Substitutions in a minibinder against an HD domain-containing protein

The target is an HD domain-containing protein.

Target sequence: MDKELKNQLIKIAKNKIPNADVSHDFEHALRVLSNAERIAKEENGDFDIVVPAALFHDLIVYPKNHPDKHKSQEESSEAAEKILKTFGNFPKDKIGKVKICILECSFSKGIVPDLLESKILQDADGLEATGAISIMRTYSSTGQMKRPFYNSDDPFCKNREPNASEFALDLFYERLLKVAERMHTETAKKIAKRRTDFLIDFLKEFKLELEGK

Starting binder: GLSIRERARRAVQAMRDARRAGEGPPAAETARSVKAEVESLRREADASGDEEDQELVQDMEDMIDAPNEVFSDFSDDEKIDHLLANLLALLNQ

This is the structural model for those sequences.
Amino acid sequence: MDKELKNQLIKIAKNKIPNADVSHDFEHALRVLSNAERIAKEENGDFDIVVPAALFHDLIVYPKNHPDKHKSQEESSEAAEKILKTFGNFPKDKIGKVKICILECSFSKGIVPDLLESKILQDADGLEATGAISIMRTYSSTGQMKRPFYNSDDPFCKNREPNASEFALDLFYERLLKVAERMHTETAKKIAKRRTDFLIDFLKEFKLELEGK
Amino acid sequence: GLSIRERARRAVQAMRDARRAGEGPPAAETARSVKAEVESLRREADASGDEEDQELVQDMEDMIDAPNEVFSDFSDDEKIDHLLANLLALLNQ
Repeated sequence: MDKELKNQLIKIAKNKIPNADVSHDFEHALRVLSNAERIAKEENGDFDIVVPAALFHDLIVYPKNHPDKHKSQEESSEAAEKILKTFGNFPKDKIGKVKICILECSFSKGIVPDLLESKILQDADGLEATGAISIMRTYSSTGQMKRPFYNSDDPFCKNREPNASEFALDLFYERLLKVAERMHTETAKKIAKRRTDFLIDFLKEFKLELEGK
Repeated sequence: GLSIRERARRAVQAMRDARRAGEGPPAAETARSVKAEVESLRREADASGDEEDQELVQDMEDMIDAPNEVFSDFSDDEKIDHLLANLLALLNQ
């Protein structure tokens, strides 16, 4: 993708992406783009599809209680199309695939992607639920939910099922440590493994600190 | 006879050159002039039936019709400058 075109798309995304949720703000979109570009480079994905899809997948976000909350990705794909049609040097025949990638990109919703570029974008988004960033994202909501950091009787879920709605640390066992199993691309599997190993090391240190070590 | 592409290119280039020189009409008037030019080209492309000309005009119409809510945070000057630059990028292909 032309560098000036990419910079203009980034500027539009910065102006349009809501900043109310730090877990899905413009900086999240930039990290997803960085993951997606690395994966696309190794997997021979089309940057003309991956870059705009990564930047625009969260353009339209409804509040969780809004009657149209299920339409966020559809409306984001339509907005992405309208934006891309204003660029004279963007390949118009690729807009359809950009829309498909936005529609198929949700890792958390468990959508099964068909296109290579959809797999790349879903993996890139899923990587945000791994490594150091996932720890920050987990605890950014903990104060609002007023949930304890961990269950004092069984912090590491040895004798109980994890429940992330009750204990923040449980999210590691309920979801974060399992993300690598869901990667579609070999490149993302490697990155997810390293980022998961970091989560395991975090938990080991957490255990030491609970023991006063 | 100049082609639709070459005539459109010259018209858009003249509008952009005037704006870059600090001359020419305000953004809203320039936008109306671009729309009027493309409407004239649409009638010509349809009359000829030339598929390439019809596709070119459709691409130009799509650029003009971009909804304000997509670019709502941009000034009128930024919107028209984006439009003229990208019409030229299309027309120079």

All structures and effects on binding here are computed, so treat them as presumably reasonable predictions rather than measurements.

Predicted affinity after A89T is essentially unchanged. In the binder's helix 4, A89 rests against target loop residue G88, and threonine also reaches the neighboring N89. The extra contact brings no clear benefit, so the starting design remains the template, meaning the best design so far, on which each variant is built.

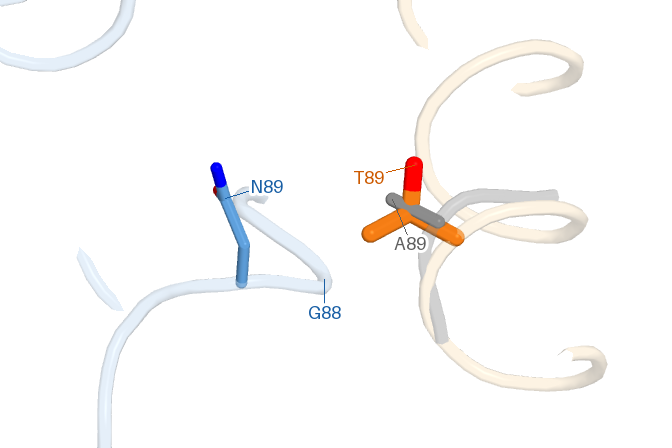
A89T beside target G88 and N89, with the old side chain in gray, the new one in orange and target residues in blue. The close-ups each come from a single predicted structure, whose polar contacts are dashed; a bond that most other predictions lack is treated as absent in the text.

In the F74R variant, modelled recognition of the target is poorer. From a binder loop, F74 lies against target I12 and N15, whereas arginine only grazes I12. Binder V70 picks up target T86, but that apparently cannot make up for removing an aromatic ring from a partly nonpolar surface.

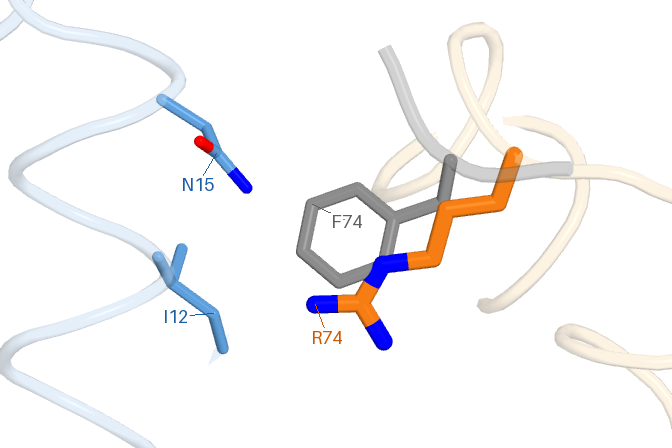
F74R with target I12 and N15.

Carrying V70E, the binder is predicted to be severely impaired relative to the template. V70, in helix 3, nestles against target K82 and I83 while its backbone hydrogen bonds to target K16. With glutamate, the binder cannot be placed reliably, so there are no new contacts to read. A likely cause is the cost of burying a charge against isoleucine, even with lysines nearby.

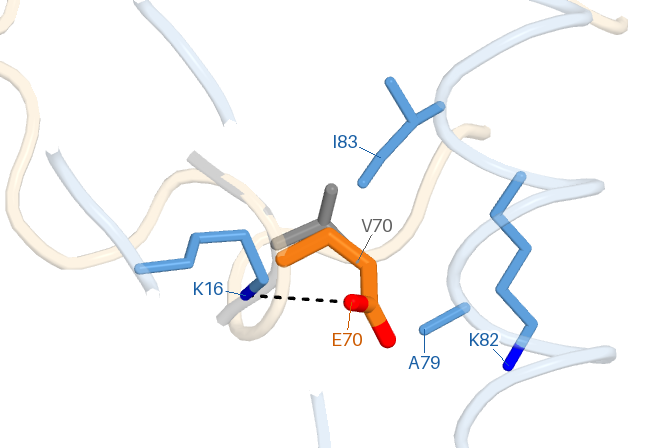
V70E among target K16, A79, K82 and I83.

Computed binding by the D73E variant resembles that of the template. The binder's loop aspartate only brushes target N15 and K16, and the longer glutamate forms a salt bridge with K16. Exposed ion pairs often add little because water competes for both partners, which may be the case here. The template keeps D73.

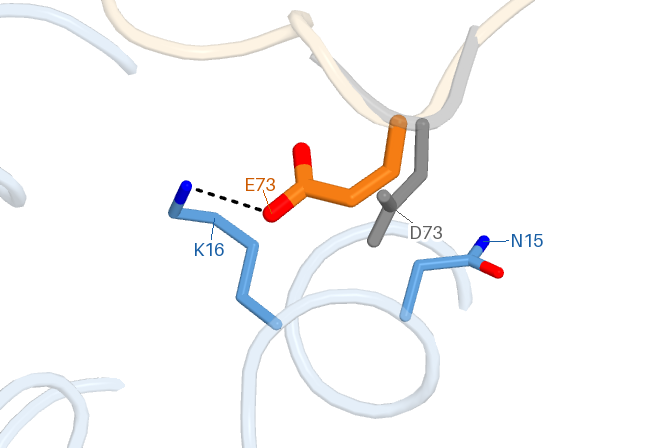
D73E near target N15 and K16.

P67L on the binder sends predicted binding sharply down from the template. The helix 3 proline sits against target K82, and the leucine variant has no dependable docking arrangement. Leucine may be too bulky for this spot, though that is only an inference.

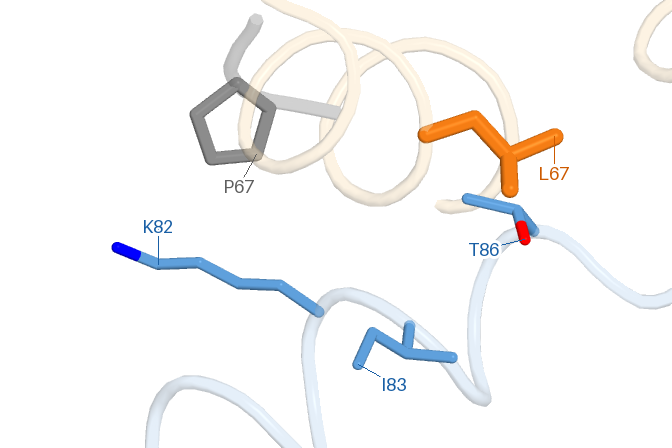
P67L overlaid on the template's pose, with target K82, I83 and T86.

According to the prediction, the H82F variant binds far worse than the template. Binder H82, in helix 4, hydrogen bonds to both the backbone and side chain of target T86 and leans on target F87. Phenylalanine keeps a flat ring but has no nitrogens to make those bonds, which plausibly explains why the variant's placement becomes uncertain.

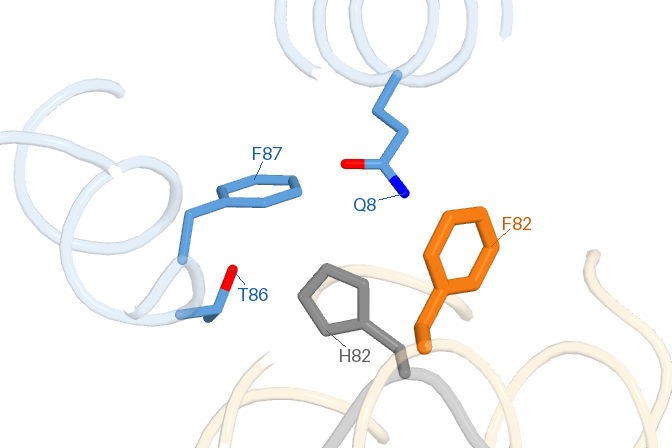
H82F with target Q8, T86 and F87.

Expected affinity after V70W is greatly reduced. Valine's fit against target K82 and I83 gives way to a complex too uncertain to interpret. Tryptophan is hydrophobic but much larger, suggesting that this helix 3 position is limited by space as well as polarity.

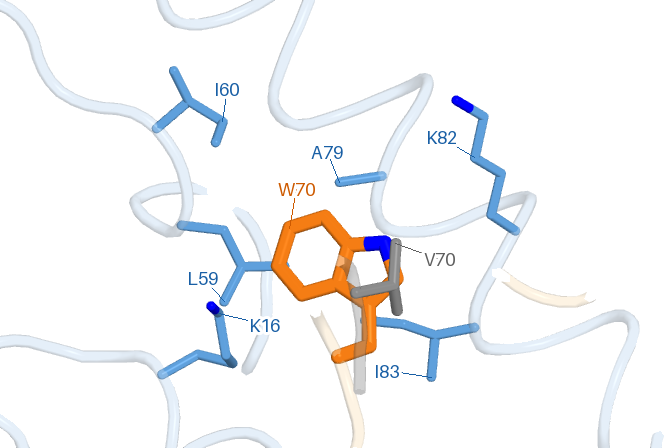
V70W among target K16, L59, I60, A79, K82 and I83.

In the S72E variant, recognition is predicted to be poorer. Both serine and glutamate at this binder loop position only skim target K16, so the added charge finds no firm partner. Elsewhere, binder D62 loses its salt bridge to target K85. That loss may contribute, but the local contacts do not explain how it arises.

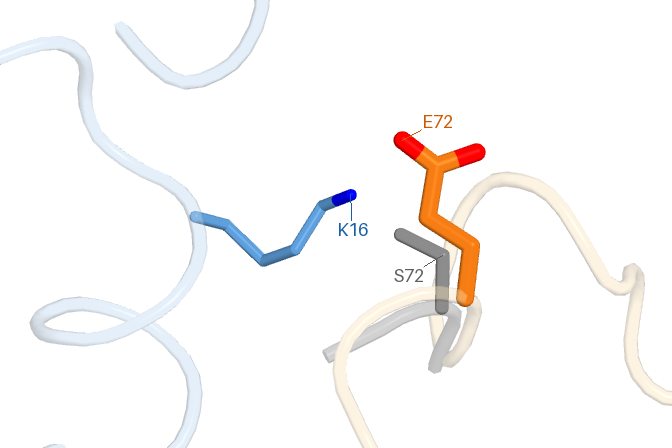
S72E beside target K16.

With F71D, the binder is heavily impaired in modelled binding compared with the template. F71 extends from helix 3 across target I12 and T86, linking two helical stretches of the target. The aspartate variant yields no trustworthy bound structure, probably because a short, charged side chain cannot cover that largely nonpolar patch.

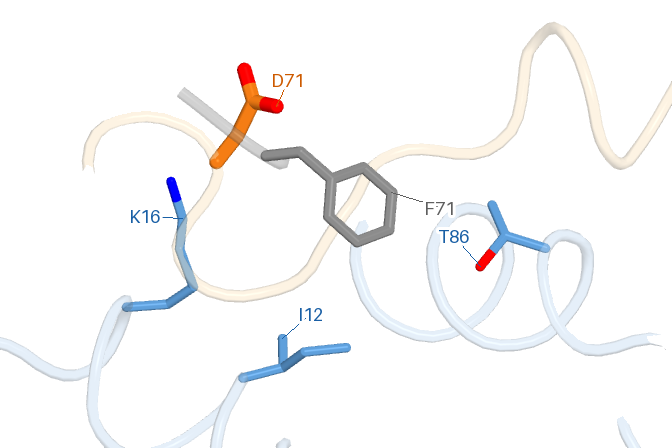
F71D overlaid on the template's pose, with target I12, K16 and T86.

Predicted binding by the D62N variant trails far behind that of the template. Binder D62, in helix 3, lies along target K85 and forms a salt bridge with it. Asparagine has nearly the same shape but is neutral, and with it the binding mode is unresolved. This points to the charge as the important feature in this template.

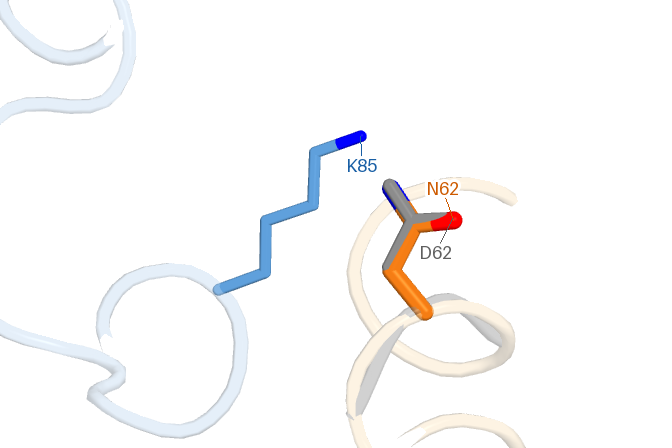
D62N beside target K85.

F71M on the binder brings computed binding down relative to the template. Methionine holds no consistent target contact where the ring touched I12 and T86, and binder D62 loses both its packing and its salt bridge with target K85. Binder F74 and A89 gain contacts with target K11 and N89, respectively, without offsetting the losses. The penalty is milder than with aspartate, suggesting that hydrophobicity helps but a broad, rigid ring fits better.

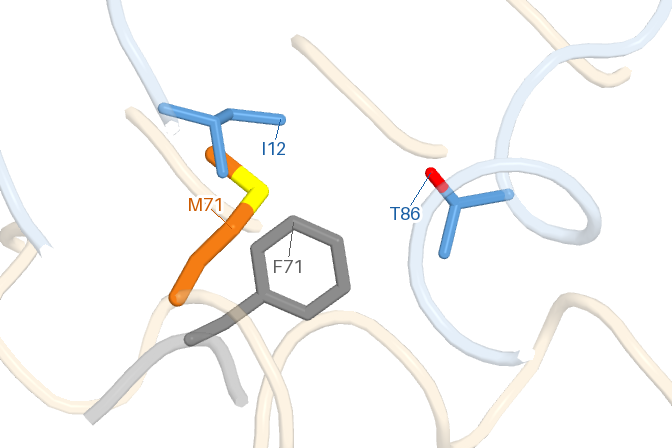
F71M with target I12 and T86.

The prediction has the V70Q variant binding much worse than the template. Valine's contacts with target K16, K82 and I83 are replaced by no credible arrangement. Since glutamine is neutral, charge alone is unlikely to explain the glutamate result. All three replacements fit a preference for a compact, nonpolar side chain.

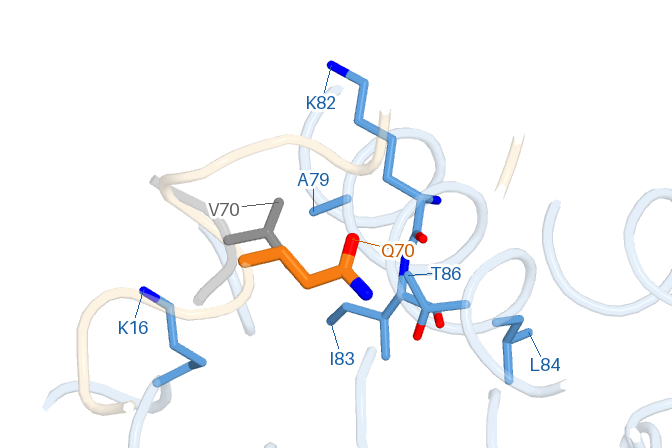
V70Q overlaid on the template's pose, with target K16, A79, K82, I83, L84 and T86.

Predicted affinity after A89I is improved. Where alanine in helix 4 meets only target G88, isoleucine spans G88 and N89. Threonine reaches the same pair without benefit, so the contacts alone do not explain the gain. Perhaps a larger, fully nonpolar side chain better covers the backbone that glycine leaves accessible. This variant becomes the template.

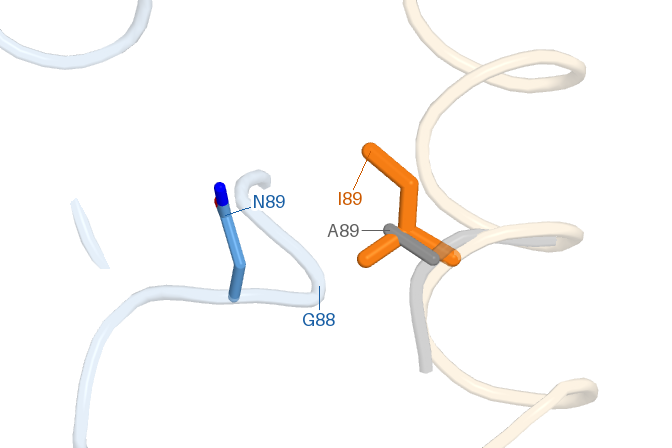
A89I beside target G88 and N89.

In the M63I variant, built on that new template, modelled recognition is poorer. Either side chain at this helix 3 position touches target T86. Binder H82 gains a hydrogen bond to the T86 backbone, while the backbone of binder V70 loses its bond to target K16. Isoleucine branches close to the main chain and may nudge the interface where flexible methionine adapts. M63 stays.

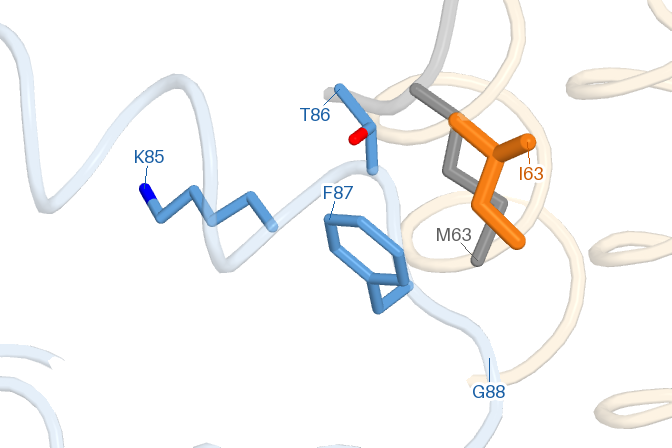
M63I with target K85, T86, F87 and G88.

Carrying P67T, the binder is predicted to bind better than the template. In the A89I background, this helix 3 proline has no persistent target contact, and threonine only just reaches target T86. The gains are nearby: binder E69 meets target K82, binder V70 meets target T86, and binder D73 forms a salt bridge with target K16, although binder D62 stops packing against target K85. Threonine may let the backbone settle differently while avoiding the bulk of leucine, which was tried only in the starting design. The substitution is kept.

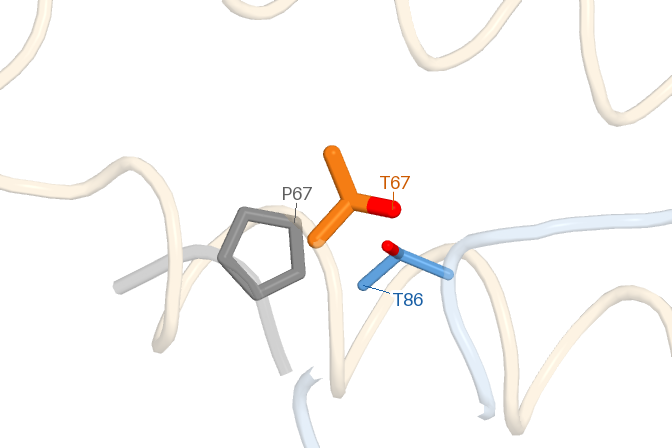
P67T beside target T86.

The best design overall is A89I+P67T, which has a confidently modelled interface and is predicted to bind far better than the start.

Final binder: GLSIRERARRAVQAMRDARRAGEGPPAAETARSVKAEVESLRREADASGDEEDQELVQDMEDMIDATNEVFSDFSDDEKIDHLLANLLILLNQ

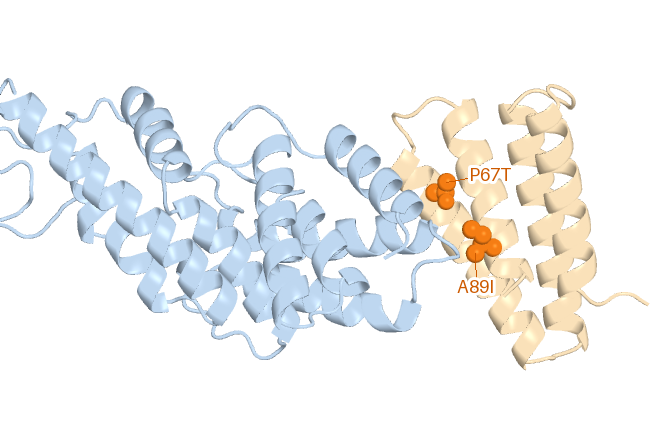
The final complex, with the target in pale blue, the binder in pale orange and the A89I+P67T side chains as orange spheres.

For this target, the predictions favor a nonpolar center covering target I12, I83 and T86. That means a compact valine at binder position 70 and an aromatic ring at 71, flanked by methionine at 63 and by phenylalanine at 74, which ends up against target N15. In helix 4, they favor hydrogen bonding from binder H82 to target T86, with a sizable aliphatic residue at 89 over target G88 and N89. Binder N86 also bonds to the target G88 backbone, though no variant tests it. At binder position 67, threonine is favored, at least alongside I89.

Around that center, acidic side chains meet the target's lysines: binder D59, E69, D73 and E78 pair with target K92, K82, K16 and K11, respectively. Binder D62 looks worth keeping too, although its salt bridge is absent from the final model. The predictions argue against polar or oversized side chains at binder position 70, replacing the rings at 71 or 74, phenylalanine at 82, leucine at 67, isoleucine at 63 and glutamate at 72. As A89T and D73E suggest, an added contact does not by itself raise predicted affinity.